Designing a minibinder against a putative thioredoxin

The target is a putative thioredoxin from Jenstvirus jenst.

Target sequence: MQVLNFLDTRCSPCKQLTLKLEKIAEARGLTIEEIDIEQNPSLAEKHSVMSVPTVVLVKAEVEVGRFVGDQPEAVIAAHVDQALNT

Starting binder sequence: GKPMGEEAEELFEEMMEDLPDVRESLPKPRQEEFRQAIKFWIENAKDEEELEYSIGYILYQAARDILSKKEMKEIVEFAKEIYKVVQAQ

Predicted starting complex, target first:
Amino acid sequence: MQVLNFLDTRCSPCKQLTLKLEKIAEARGLTIEEIDIEQNPSLAEKHSVMSVPTVVLVKAEVEVGRFVGDQPEAVIAAHVDQALNT
Amino acid sequence: GKPMGEEAEELFEEMMEDLPDVRESLPKPRQEEFRQAIKFWIENAKDEEELEYSIGYILYQAARDILSKKEMKEIVEFAKEIYKVVQAQ
Repeated sequence: MQVLNFLDTRCSPCKQLTLKLEKIAEARGLTIEEIDIEQNPSLAEKHSVMSVPTVVLVKAEVEVGRFVGDQPEAVIAAHVDQALNT
Repeated sequence: GKPMGEEAEELFEEMMEDLPDVRESLPKPRQEEFRQAIKFWIENAKDEEELEYSIGYILYQAARDILSKKEMKEIVEFAKEIYKVVQAQ
């Protein structure tokens, strides 16, 4: 499963989310792809990203989950686990 | 950030009602995401510069094929007025 973390270098909520997401992903043996929306506008468009942070979860090129904004750690883990079971 | 009060919520709903074509052009999950992203930034932007950038990005990604640049700017200015109401609470 791919974990796509869409962010912007000026985005304070992105930093908070990234810290939580890294812990959750490491515990599950997942790697995170950090995607700067200004450096990768086509990829942001492909995934219909309209705000940061946005996390998109992909299995075999199919989106299996997503969430927007900084979230409590338990909520992030629930999204990731649900996508793993999809 | 500051939650919207009653006055700011009424203005926010007015802004959302002015955008029916934008919302209807999006898949249903993206419609709710659009609404929540705009609300998030009105409540949580550190200043008007961050607000303008963040709202502008949302509008370009969701509505560049539906709204002119002038219309987007007008919506950004409306969002800034709501932000001022929130900050004054």

All structures and binding effects here are model predictions, and experiments might show something different.

What happens when the binder takes Phe40 to Tyr in helix 2, with Tyr53 to Leu and Ala62 to Glu in helix 3? The candidate is predicted to be very damaging. Originally, Phe40 rests on the target's Pro13, Tyr53 hydrogen bonds to its Glu38, and Ala62 grazes its Met50. Leucine cannot make that bond, but no reliable binding arrangement emerges to show which swap matters.

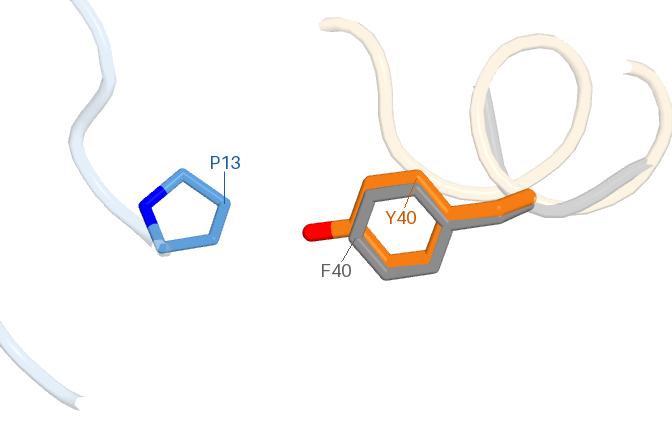
Phe40 to Tyr near target Pro13, overlaid on the earlier pose, with the old side chain gray, the new one orange and the target blue. Each close-up shows one of several predicted models, with close polar atoms joined by dashes; the description keeps to bonds found in a majority of the models.

What about Glu33 to Phe, Ala37 to Leu and Trp41 to Gln, all in the binder's helix 2? Together they are predicted to destabilize the complex greatly. Glu33 forms a salt bridge with target Arg66, Ala37 brushes target Ser51, and Trp41 lies against target Pro13 while hydrogen bonding to Ser51. The candidate's placement is uncertain, though losing both the acid and the broad ring may be costly.

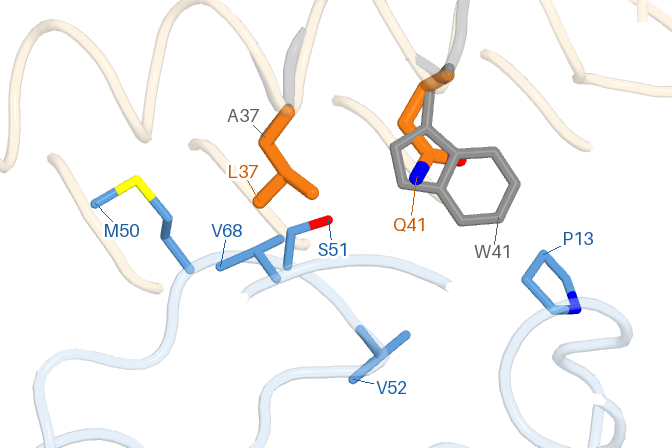
Trp41 to Gln and Ala37 to Leu, overlaid on the earlier pose near target Pro13 and Ser51.

How does the binder fare with Ala37 to Gly, Ser54 to Arg and Gln61 to Met? This set is computed to be highly favorable and becomes the current lead. In helix 3, position 54 goes from having no steady partner to a salt bridge with target Asp8. Met61 keeps glutamine's contact with target Met50 and adds target Glu45, while binder Ala62 settles against Met50. Gly37, like alanine, only skims target Ser51. The new charge pair and greasier packing probably help, though no swap is tested alone.

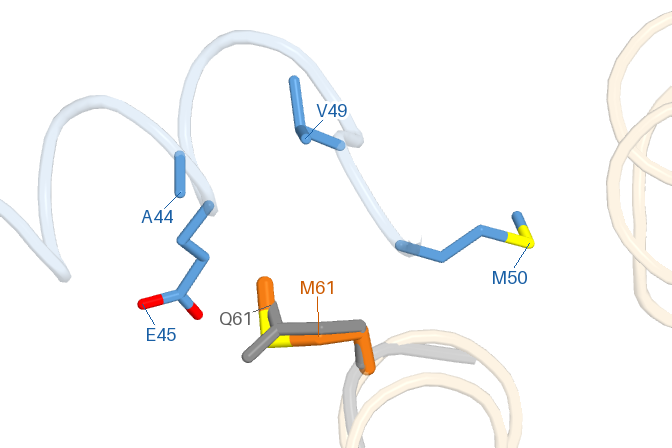
Gln61 to Met beside target Ala44, Glu45, Val49 and Met50.

What follows from Phe34 to Tyr, Tyr53 to Trp and Arg64 to His in the current lead? The result is computed to be strongly unfavorable. In helix 2, Tyr34 meets target Met50 as phenylalanine does. Trp53, however, trades the hydrogen bond to target Glu38 for glancing contacts, and loop residue 64 loses its salt bridge to target Glu45. These polar losses may explain the decline.

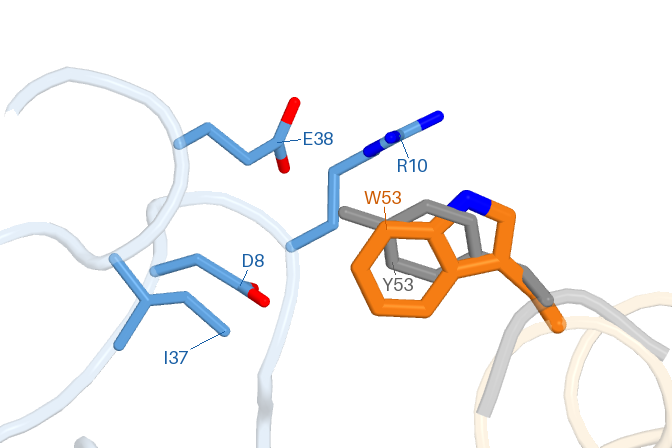
Tyr53 to Trp among target Asp8, Arg10, Ile37 and Glu38.

What do Tyr53 to Lys, Arg54 to Glu and Tyr57 to Arg do in the binder's helix 3? They are predicted to be severely damaging. Arg57 gives up tyrosine's packing on target Met50 but pairs with target Asp8 and Glu38. Meanwhile, Lys53 and Glu54 lose their predecessors' bonds and sit near like charges, target Arg10 and Asp8 respectively. Repulsion may outweigh the new bridges on this patch of mixed charge.

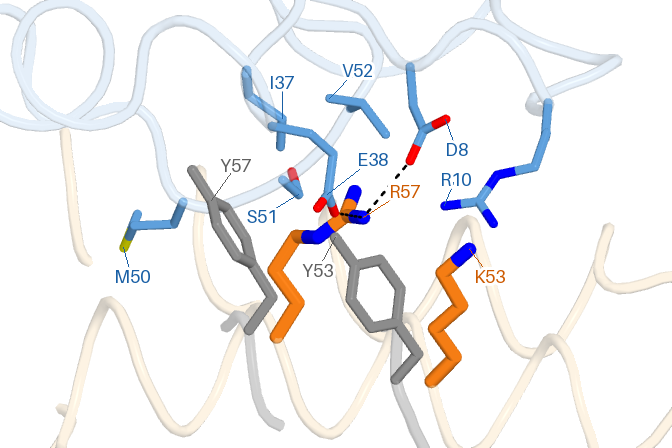
Tyr57 to Arg and Tyr53 to Lys near target Asp8, Arg10 and Glu38.

What if the binder carries Glu33 to Asn, Arg54 to Lys and Arg64 to Leu? The trio is predicted to destabilize the complex sharply. The old residues form salt bridges with target Arg66, Asp8 and Glu45, respectively, and only lysine keeps the charge for one. Lost attraction is plausible, but the modelled complex is too uncertain to confirm it.

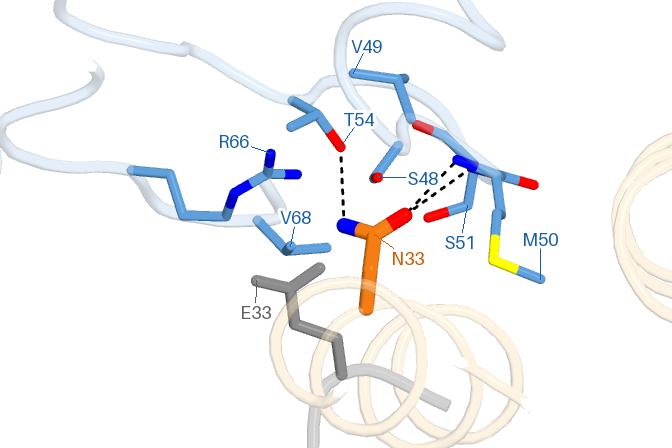
Glu33 to Asn near target Met50, Arg66 and Val68.

How do the binder swaps Glu33 to Leu, Phe34 to Tyr and Arg54 to Gln turn out? They are computed to be very unfavorable. Neutral side chains cannot preserve the bridges to target Arg66 and Asp8, and tyrosine adds a polar group to the ring that meets target Met50. Without a dependable structure, these remain possible reasons only.

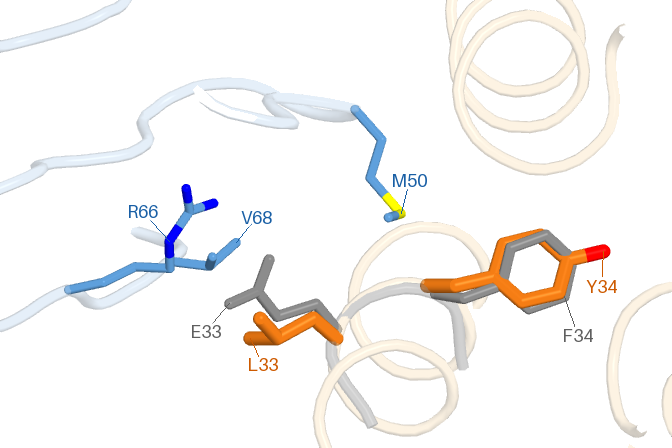
Glu33 to Leu and Phe34 to Tyr, overlaid on the earlier pose near target Met50, Arg66 and Val68.

What comes of Arg30 to Glu, in the binder's helix 2, together with Met61 to Ser? The pair is predicted to be highly damaging. Glu30 still touches target Met50 and removes a like charge beside target Arg66, but also loses the packing there. Little Ser61 reaches Met50 but no longer target Glu45. Binder Ile58 leaves Met50, and binder Trp41 loses its bond to target Ser51. These losses may outweigh any relief from repulsion.

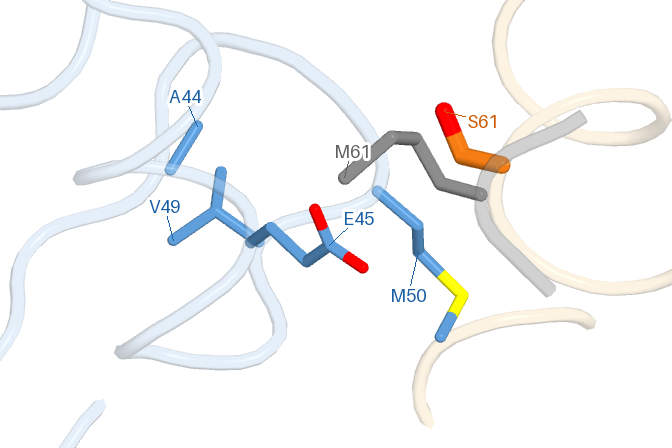
Met61 to Ser beside target Glu45 and Met50.

How does the current lead respond to Phe34 to Tyr, Ile58 to Met and Ala62 to Leu? This combination is predicted to destabilize the complex severely. All three original residues surround target Met50, with Ile58 in helix 3 also touching target Ser51. Reshaping that pocket might crowd it, but the candidate cannot be placed with confidence.

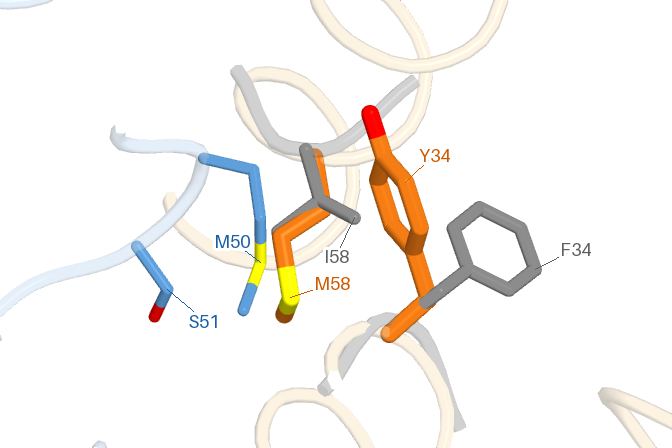
Ile58 to Met and Phe34 to Tyr beside target Met50 and Ser51.

What is the effect of Tyr53 to Asp, Arg54 to Gln and Met61 to Asn in the binder? It is computed to be deeply unfavorable. Asp53 loses the hydrogen bond to target Glu38, Gln54 merely brushes target Asp8, and Asn61 keeps target Met50 but not Glu45. Binder Arg30 gains a backbone hydrogen bond at target Ser48, apparently too little to offset the losses along helix 3.

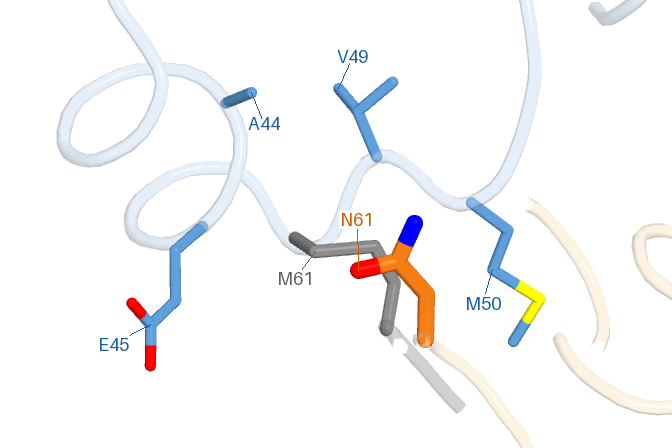
Met61 to Asn near target Ala44, Glu45 and Met50.

Where do Phe40 to Tyr, Arg54 to Gln and Ile58 to Met leave the binder? The swaps are predicted to be very damaging. Tyr40 keeps the contact with target Pro13, but Gln54 exchanges the bridge to target Asp8 for a backbone hydrogen bond at target Arg10, possibly a poor substitute. Met58 holds target Ser51 without Met50, and binder Trp41 loses its bond to Ser51.

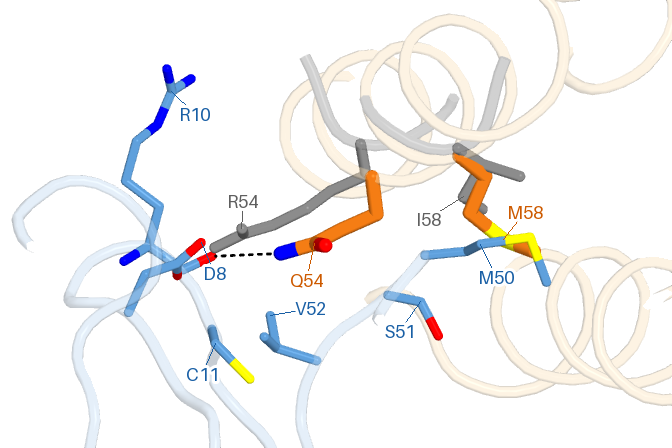
Arg54 to Gln and Ile58 to Met near target Asp8, Arg10, Met50 and Ser51.

What happens with Arg54 to Gln, Tyr57 to His and Arg64 to Asp in the binder? The candidate is computed to be unfavorable. Gln54 hydrogen bonds to target Asp8 and the Arg10 backbone, perhaps partly replacing the salt bridge. The smaller His57 retains target Ile37 but loses Met50, and Asp64, now acidic like target Glu45, has no lasting partner.

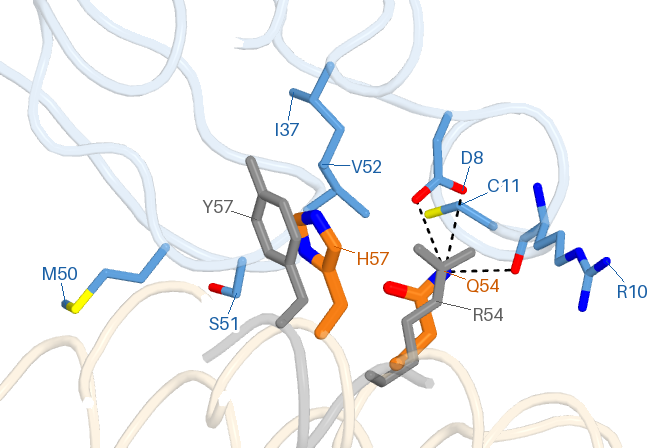
Arg54 to Gln and Tyr57 to His near target Asp8, Arg10, Ile37 and Met50.

What about the binder swaps Pro20 to Lys, Ile58 to Met and Ile82 to Val? They are predicted to stabilize the complex, and all three enter the current lead. Positions 20, in helix 1, and 82, in helix 4, make no steady target contact before or after. Met58 touches target Met50 and Ser51 just as isoleucine does, while binder Trp41 and Ala62 lose packing on target Cys11 and Met50, respectively. The contacts do not explain the gain.

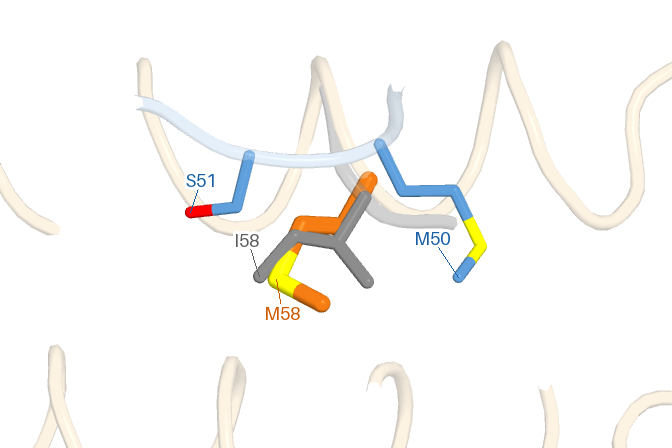
Ile58 to Met beside target Met50 and Ser51.

How does this lead fare with Arg30 to Lys, Glu33 to Met and Tyr57 to Gly? The set is predicted to be severely damaging. Lysine keeps the charge beside target Arg66, methionine removes the acid paired with it, and glycine strips away the ring covering target Ile37 and Met50. Glycine can also loosen a helix, although no trustworthy arrangement is available to judge by.

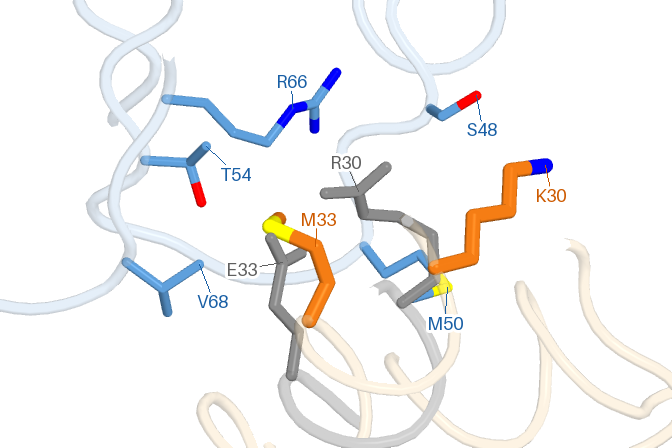
Glu33 to Met and Arg30 to Lys near target Met50, Arg66 and Val68.

What if the binder takes Glu33 to Arg, Phe40 to Met and Tyr57 to His? These are predicted to destabilize the complex greatly. The new contacts are unresolved, but reversing the charge opposite target Arg66 could turn attraction into repulsion. The rings that lie on target Pro13 and Ile37 are also replaced, so the cause may be shared.

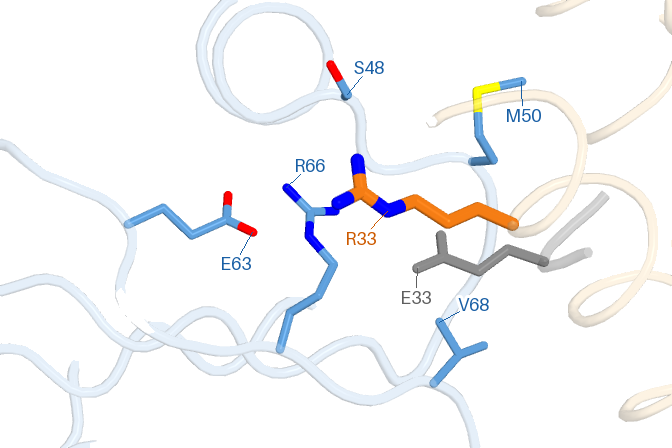
Glu33 to Arg near target Glu63, Arg66 and Val68.

What results from Phe34 to Ile, Arg54 to His and Met58 to Phe in the current lead? The outcome is computed to be strongly unfavorable. Ile34 no longer reaches target Met50, and Phe58 touches Met50 but gives up target Ser51. His54 bonds to the backbone of target Arg10 instead of bridging to Asp8, which may reflect histidine's shorter reach and usually neutral state.

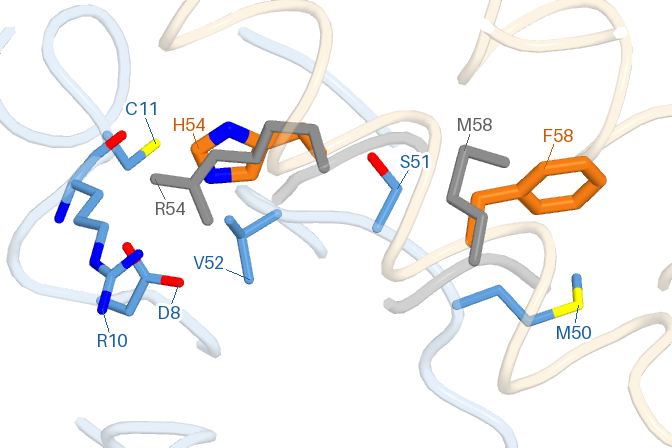
Arg54 to His and Met58 to Phe near target Asp8, Arg10, Met50 and Ser51.

How do Tyr53 to His, Arg54 to Ser and Met58 to Ile affect the binder? They are predicted to be highly damaging. His53 loses tyrosine's packing on target Arg10, yet keeps the hydrogen bond to target Glu38 and adds one to Asp8. Short Ser54 loses the salt bridge, and binder positions 34 and 58 both let go of target Met50. The extra hydrogen bond seems insufficient compensation.

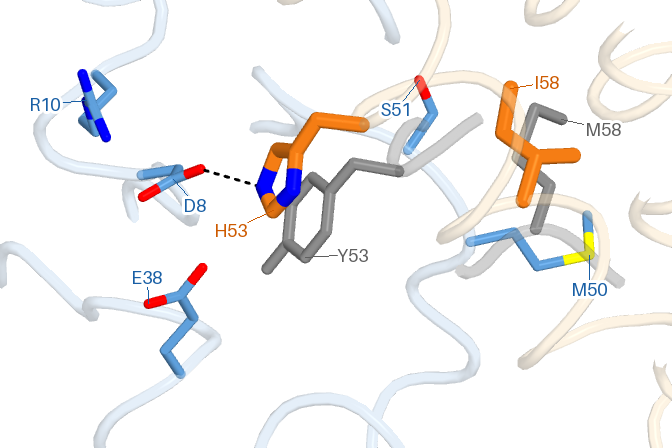
Tyr53 to His and Met58 to Ile near target Asp8, Glu38, Met50 and Ser51.

What do Phe34 to Met and Arg64 to Ala do to the current lead? The pair is computed to be very unfavorable. Met34 only grazes target Met50, where the ring fits closely, and Ala64 cannot bridge to target Glu45. Binder Met58 also slips off target Ser51. Either swap, or both, could be responsible.

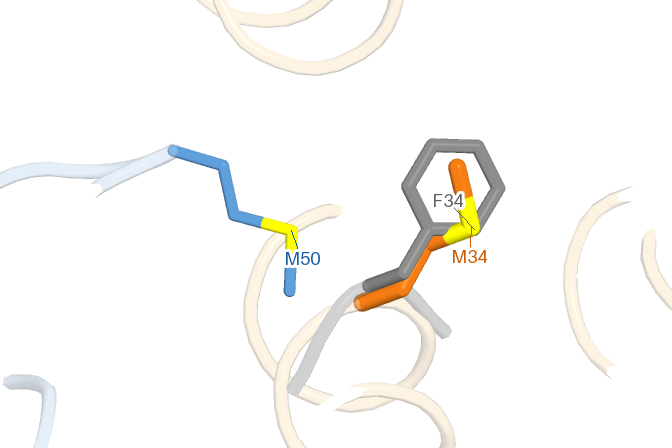
Phe34 to Met beside target Met50.

What comes of Glu33 to Asp and Met58 to Ile in the binder? The candidate is predicted to be advantageous and becomes the current lead. The shorter Asp33 loses packing against target Arg66 but keeps the salt bridge and the contact with target Val68. Ile58 retains only target Ser51. Binder Leu26 meets target Met50 as binder Arg30 leaves it, and binder Phe40 spreads onto target Pro53 and Gly69, while binder Trp41 loses its bond to Ser51. A shorter acid may let helix 2 settle differently, though the two swaps are not separated.

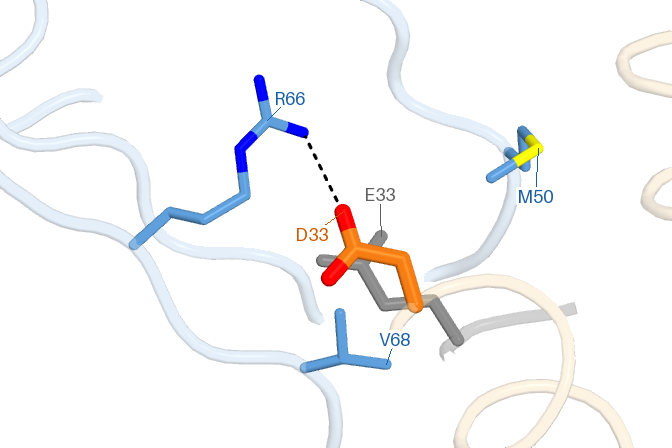
Glu33 to Asp near target Met50, Arg66 and Val68.

This lead is the best design overall, computed to be far more favorable than the start, with a confidently modelled interface. It carries Pro20 to Lys, Glu33 to Asp, Ala37 to Gly, Ser54 to Arg, Gln61 to Met and Ile82 to Val, with position 58 back at isoleucine.

Final binder sequence: GKPMGEEAEELFEEMMEDLKDVRESLPKPRQEDFRQGIKFWIENAKDEEELEYRIGYILYMAARDILSKKEMKEIVEFAKEVYKVVQAQ

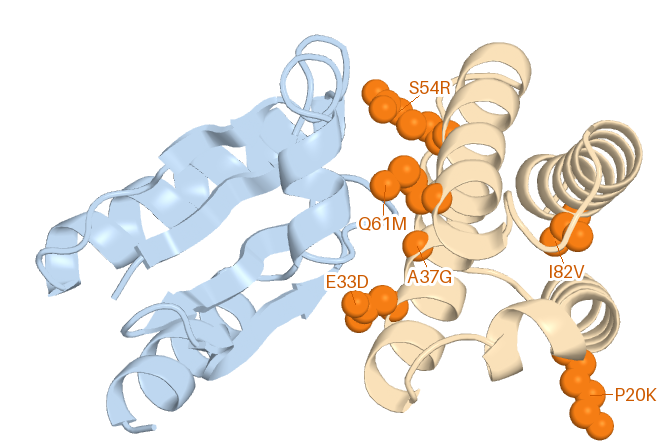
The final complex, with the target pale blue, the binder pale orange and side chains that differ from the start as orange spheres.

For this target, the predictions favor a largely hydrophobic cradle around its Met50, built from binder Leu26, Phe34, Tyr57, Met61 and Ala62. Nearby, binder position 58 accepts isoleucine or methionine against target Ser51. They also favor keeping the large rings of helix 2: Phe40 lies across target Pro13, Pro53, Gly69 and Asp70, while Trp41 meets target Cys11, Pro13 and Val52 and hydrogen bonds to the Val52 backbone.

Around that packing, the predictions favor matched polar partners: an acid at binder position 33 for target Arg66, arginine at 54 for target Asp8, arginine at 64 for target Glu45, and tyrosine at 53 for target Glu38. They argue against neutralizing or reversing those charges, trimming the aromatic side chains, or putting a small polar residue at binder position 61. Since every candidate combines swaps, these preferences describe the interface as a whole more securely than any one position.